User: How does this minibinder sit on its target, a PhzA/PhzB family protein from Microbacterium sp.?

Target: MSSVDSEADRERERNRATVRRFFELPICDERRALYAEDGVKEMATHGMRWTGQEALRRGDEYNLQFDSGWHHKEPTIWATEDPKVFWVEVDGEGARSFGGCDPLPVGGPYVFRITLDNGKIKLLREWSVKPTPPQ

Starting binder: MSEKTREKIKEILEALDELEKTKDTDEEYKERAFLQFTPHMNELVKLAKEDSPELTKEVVSAYVYLYQFDIDSFKEVLEDILK

Predicted structure:
Amino acid sequence: MSSVDSEADRERERNRATVRRFFELPICDERRALYAEDGVKEMATHGMRWTGQEALRRGDEYNLQFDSGWHHKEPTIWATEDPKVFWVEVDGEGARSFGGCDPLPVGGPYVFRITLDNGKIKLLREWSVKPTPPQ
Amino acid sequence: MSEKTREKIKEILEALDELEKTKDTDEEYKERAFLQFTPHMNELVKLAKEDSPELTKEVVSAYVYLYQFDIDSFKEVLEDILK
């Protein structure tokens, strides 16, 4: 009834705040802690998946070695009828460094579908435009 | 291209062929390739920088594919460099 609708709305707003926090944070322990213990990051464009906190930590460590000022710009977050499910559009911007070469400017649009459970990210599916190698 | 750079590329390709023989899943293969070859690609970039800017661009292109877990393109670019 009304109290059930209010609880779903409160859950949706708590989950929205978690999703926004994820895009505000750089790669770090706090951001990874937003995932459930068995949370999954699926890089759908690349056909790669990180399952569970240990795998997510490895993925973060791999990305940090190439990081040269990469960040997400301001996300657009769409809630759905399910208070646990969100869609996000956001541009990535910055650069990445490969083998000590001058940083390559990389950017482009990302789409995410994020599903939460008990206030933690259970599944984050990422679609991106593959960056073009240098010419 | 120097002989050192050529030999390093061949070493990477041979090791990649061996890795392909031992994998259970595509995701395992991608992660193992990334782990195994990132240090080698750091060395290869150093070698390529001593050779020429053009070779460096090609090597970094392969490295970007490895970073994207696109192992097929990673292999293909390295093979094309040897041509």

Advisor: It uses its second and third helices. Binder Glu31 forms a salt bridge with target Arg58, while binder Phe34, Tyr63 and Tyr67 cover an aromatic patch made by target Tyr62, Phe66 and Phe98. All structures and binding effects here are computed predictions, not measurements.

User: Taking the best binder so far as the incumbent, what does glutamate in place of its Asp26 do?

Advisor: Predicted affinity is essentially unchanged. Neither acid makes a lasting target contact from this second-helix position, and Asp26 stays.

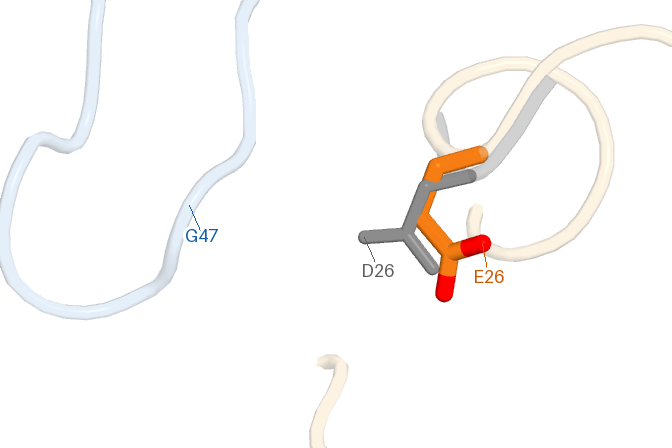
Glutamate (orange) in place of binder Asp26 (gray), with target Gly47 (blue). The close-ups each come from a single predicted structure, whose polar contacts are dashed; some don't hold up in repeat predictions, and the text doesn't count them.

User: And phenylalanine in place of Tyr67, on the binder's third helix?

Advisor: Predicted affinity increases, making this the incumbent. The ring still lies against target Phe66, Arg96 and Phe98, though removing the hydroxyl ends a hydrogen bond to Arg96. Burying a polar group here may cost more than that bond repays.

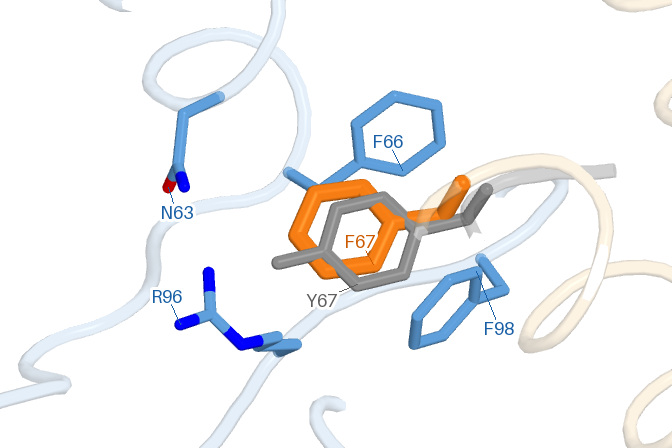
Phenylalanine in place of binder Tyr67, with target Phe66, Arg96 and Phe98.

User: What about tyrosine in place of Lys49, on the second helix?

Advisor: Predicted affinity decreases sharply. The binder's lysine only grazes target Cys101, and the variant has no reliable bound arrangement, so the contacts leave the loss unexplained.

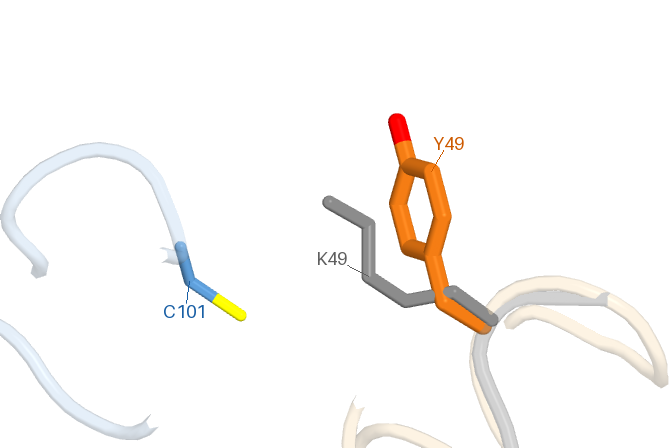
Tyrosine in place of binder Lys49, overlaid on the earlier pose with target Cys101.

User: Serine in place of Glu31, together with leucine in place of Phe67?

Advisor: There is a large decrease in predicted affinity, and the binder's placement becomes uncertain. Serine cannot reproduce the salt bridge to target Arg58, and leucine lacks the ring that meets target Phe66 and Phe98. Either change could be responsible.

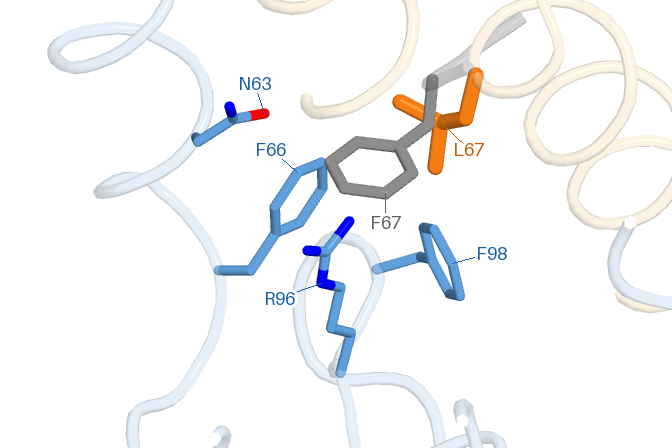
Leucine in place of binder Phe67, with target Phe66, Arg96 and Phe98.

User: How does leucine in place of Glu27 fare?

Advisor: Predicted affinity holds about level, so the incumbent stays. This second-helix glutamate touches target Met48 and pairs with target Arg49, whereas leucine makes no persistent contact. That salt bridge appears dispensable.

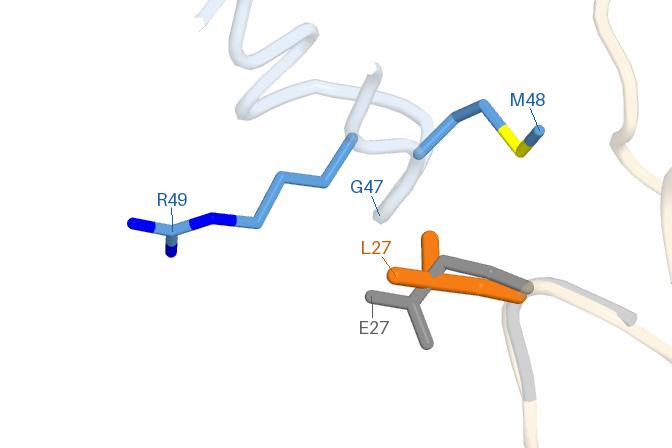
Leucine in place of binder Glu27, with target Met48 and Arg49.

User: Phenylalanine in place of Val60, plus tyrosine in place of Phe69?

Advisor: Predicted affinity decreases greatly, with no dependable model of the complex. In the incumbent, third-helix Val60 meets target Pro134, and Phe69, in the following loop, rests on target Met48 and Trp50. Added bulk or the new hydroxyl may fit poorly.

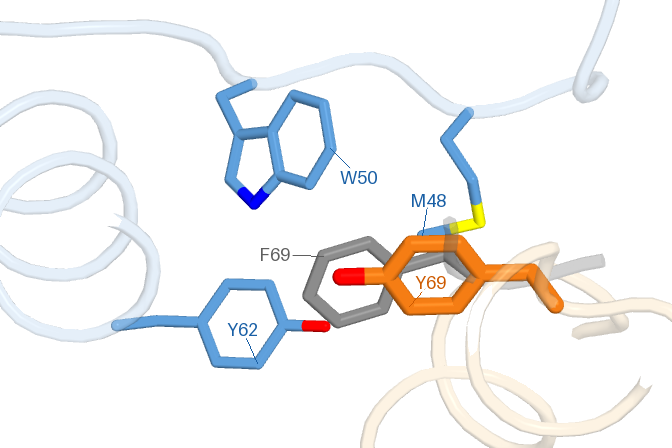
Tyrosine in place of binder Phe69, with target Met48, Trp50 and Tyr62.

User: What does tryptophan in place of Val45 do?

Advisor: It decreases predicted affinity steeply and leaves the binding mode unresolved. Valine, on the binder's second helix, sits against target loop residue Gly99, where a large ring probably lacks room.

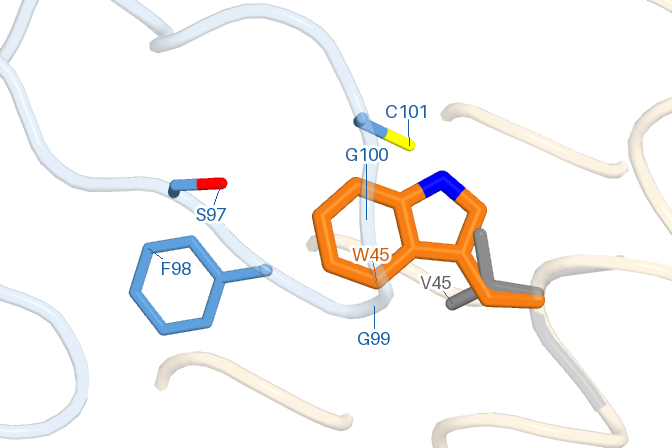
Tryptophan in place of binder Val45, overlaid on the earlier pose with target Ser97 through Cys101.

User: And phenylalanine in place of Glu27?

Advisor: Predicted affinity hardly moves, and Glu27 stays. The ring trades the salt bridge for packing along target Gly47, Met48 and Arg49. As with leucine, this binder position seems tolerant.

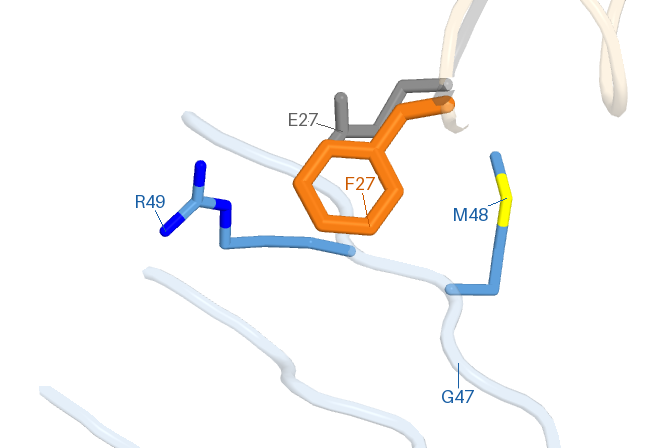
Phenylalanine in place of binder Glu27, with target Gly47, Met48 and Arg49.

User: Aspartate in place of Lys49, with tyrosine in place of Phe69?

Advisor: Predicted affinity decreases sharply, and no convincing pose emerges. The binder reverses a charge near target Cys101 and adds a hydroxyl to the ring that meets target Met48 and Trp50. Both trials containing Tyr69 fare badly, but neither isolates it.

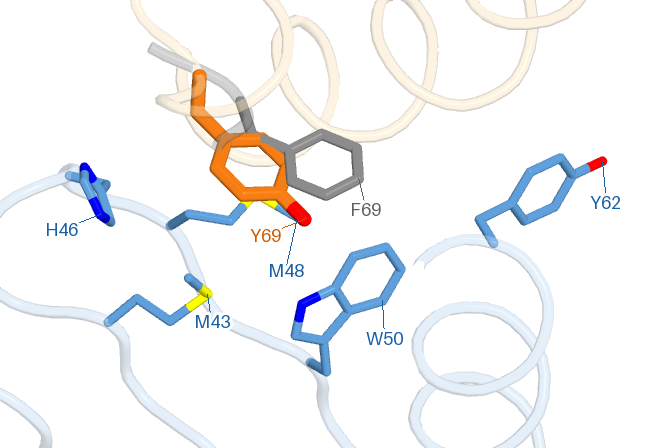
Tyrosine in place of binder Phe69, with target Met43, Met48 and Trp50.

User: Methionine in place of Phe34, with tryptophan in place of Val45?

Advisor: The pair greatly decreases predicted affinity, and the binder cannot be placed reliably. Methionine removes a second-helix ring that contacts target Tyr62 and Phe66, but the tryptophan is so damaging alone that methionine's effect is unknown.

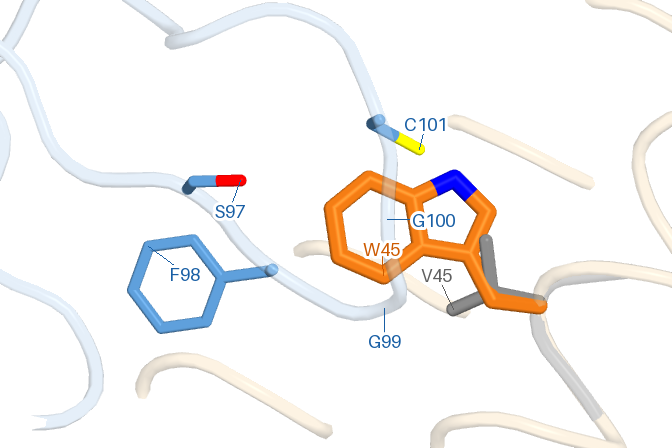
Tryptophan in place of binder Val45, overlaid on the earlier pose with target Ser97 through Cys101.

User: What happens with tyrosine in place of Gln68, on the third helix?

Advisor: Predicted affinity increases, and the change joins Phe67 in the incumbent. Tyrosine keeps glutamine's contacts with target His46 and Pro131 and adds a hydrogen bond to target Arg96. That bond or the broader ring may outweigh a lost salt bridge between binder Asp70 and target Lys130.

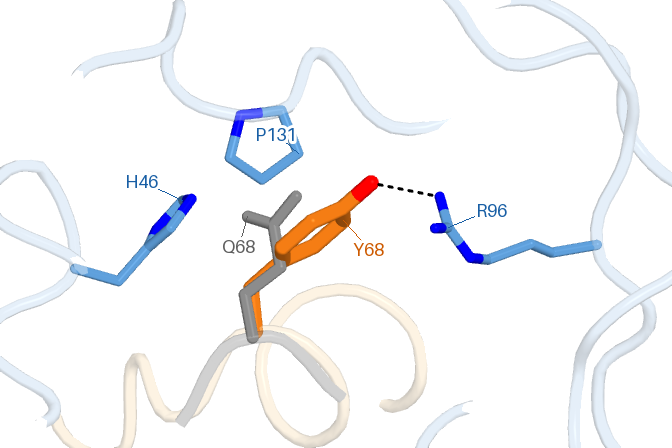
Tyrosine in place of binder Gln68, with target His46, Arg96 and Pro131.

User: Leucine in place of Val45, and tyrosine in place of Phe67?

Advisor: A large decrease in predicted affinity follows. Leucine reaches target Cys101 as well as Gly99, and tyrosine keeps the aromatic packing while hydrogen bonding to target Asn63 and Arg96. New contacts need not help: earlier trials cast suspicion on both the bulk and the hydroxyl, though their shares here are unknown.

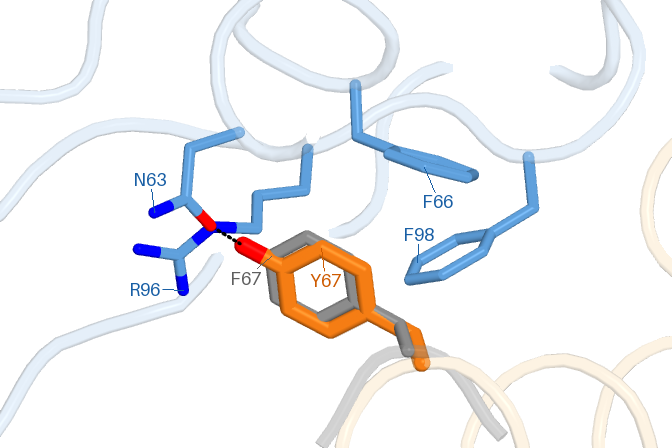
Tyrosine in place of binder Phe67, with target Asn63, Phe66, Arg96 and Phe98.

User: Serine in place of Glu31, with lysine in place of Tyr63?

Advisor: Predicted affinity decreases steeply. Serine touches target Met48 but gives up glutamate's links to target Trp50, Arg58 and Tyr62. Lysine, on the third helix, still meets target Phe66 and Phe98 and bonds to the latter's backbone, but brings charge to a nonpolar patch. Both changes could contribute.

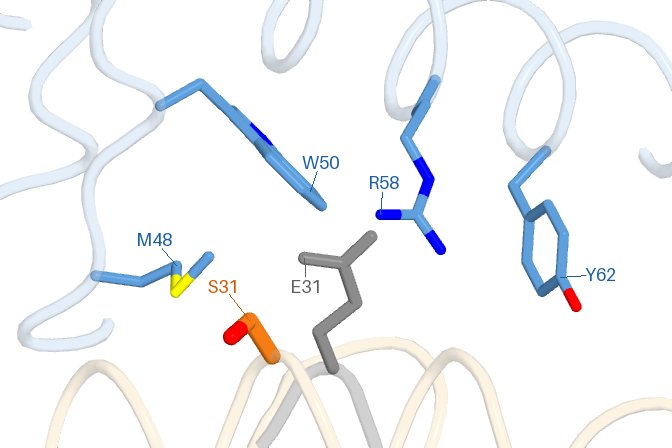
Serine in place of binder Glu31, with target Met48, Trp50, Arg58 and Tyr62.

User: Methionine in place of Tyr65, with glutamine in place of Asp70?

Advisor: Together they increase predicted affinity, and both enter the incumbent. Methionine preserves the third helix's packing on target Pro131 and Pro133. In the loop, glutamine hydrogen bonds to the backbone of target His46, where aspartate has no stable contact. Binder Lys49 also gains a bond to the backbone of target Gly100. Neither change can take sole credit.

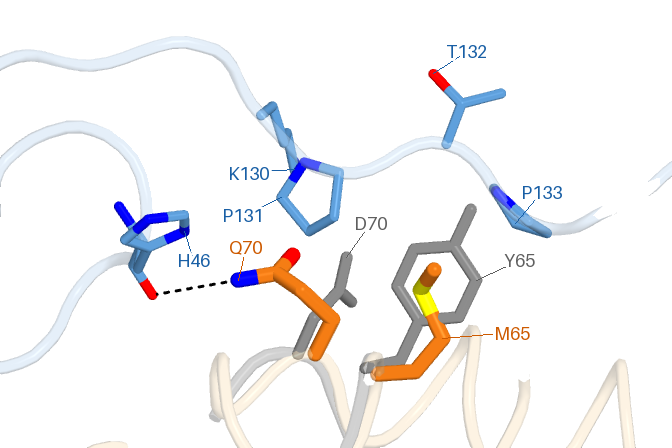
Methionine in place of binder Tyr65 and glutamine in place of Asp70, with target His46, Pro131 and Pro133.

User: How about leucine in place of Gln70?

Advisor: Predicted affinity is about the same, so the binder keeps glutamine. Leucine loses the backbone bond but nestles against target His46, Lys130 and Pro131, which may compensate.

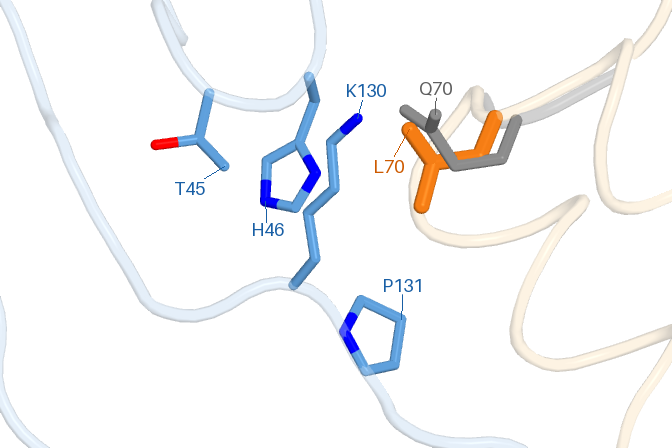
Leucine in place of binder Gln70, with target His46, Lys130 and Pro131.

User: And tyrosine in place of Val60?

Advisor: Predicted affinity decreases. Valine now touches target Phe98, and tyrosine extends to target Cys101 and Leu104 too. However, binder Val45 and Lys49 lose their hold on target Gly99 and Gly100, suggesting that the ring disturbs the fit along this loop.

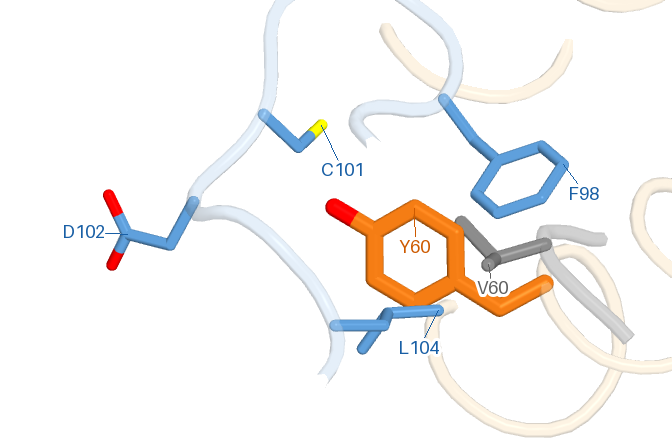
Tyrosine in place of binder Val60, with target Phe98, Cys101 and Leu104.

User: Asparagine in place of Lys30, with aspartate in place of Glu31?

Advisor: The decrease in predicted affinity is large. Both new second-helix residues touch target Met48, but lysine's bonds to the backbone of target His46 and Gly47 disappear, as do glutamate's to target Arg58 and Tyr62. The shorter side chains probably lack the reach, though the trial cannot separate their effects.

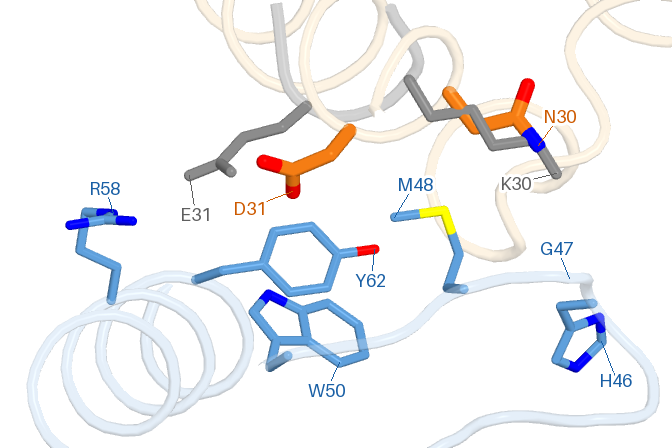
Asparagine in place of binder Lys30 and aspartate in place of Glu31, with target His46, Gly47, Arg58 and Tyr62.

User: What does methionine in place of Glu31 do?

Advisor: It decreases predicted affinity. Methionine lies against target Met48 and Trp50 but supplies neither the salt bridge to target Arg58 nor the hydrogen bond to target Tyr62. This single change suggests that the acidic group matters.

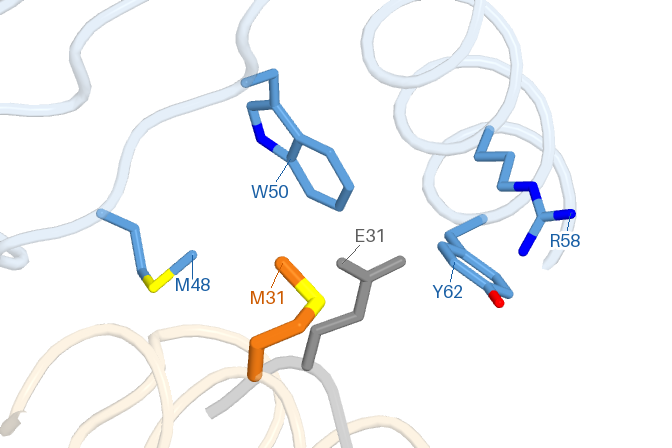
Methionine in place of binder Glu31, with target Met48, Trp50, Arg58 and Tyr62.

User: Which design is best overall?

Advisor: The incumbent carrying Met65, Phe67, Tyr68 and Gln70. Its predicted affinity is far above the starting design's, and its interface is confidently modelled.

Final binder: MSEKTREKIKEILEALDELEKTKDTDEEYKERAFLQFTPHMNELVKLAKEDSPELTKEVVSAYVMLFYFQIDSFKEVLEDILK

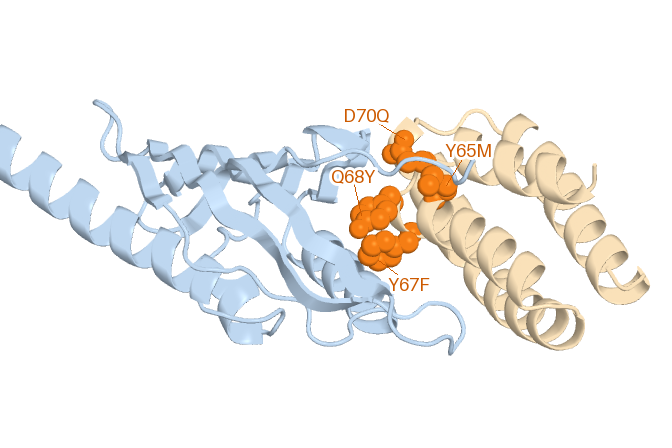
The final complex, with the target pale blue, the binder pale orange and side chains that differ from the start as orange spheres.

User: What does this target want from a binder?

Advisor: The predictions favor a nonpolar core flanked by long polar side chains. Binder Phe34, Tyr63 and Phe67 cover the target's aromatic patch, with phenylalanine preferred over tyrosine at 67, and binder Phe69 meets target Met48 and Trp50. Tyrosine suits binder position 68, against target His46 and Pro131, although its bond to target Arg96 is absent from the final model.

On the flanks, they favor binder Glu31 for target Arg58 and Tyr62 and, less certainly, binder Lys30 for the target's backbone. Binder Met65 and Gln70 are favored as a pair, with leucine also acceptable at 70, while positions 26 and 27 tolerate the changes tried.

They argue against large rings at binder positions 45, 49 and 60, beside the target's Phe98 to Cys101 loop, and against removing the acid at binder position 31. A hydroxyl at binder position 69 is also suspect, though it never appears as a lone change.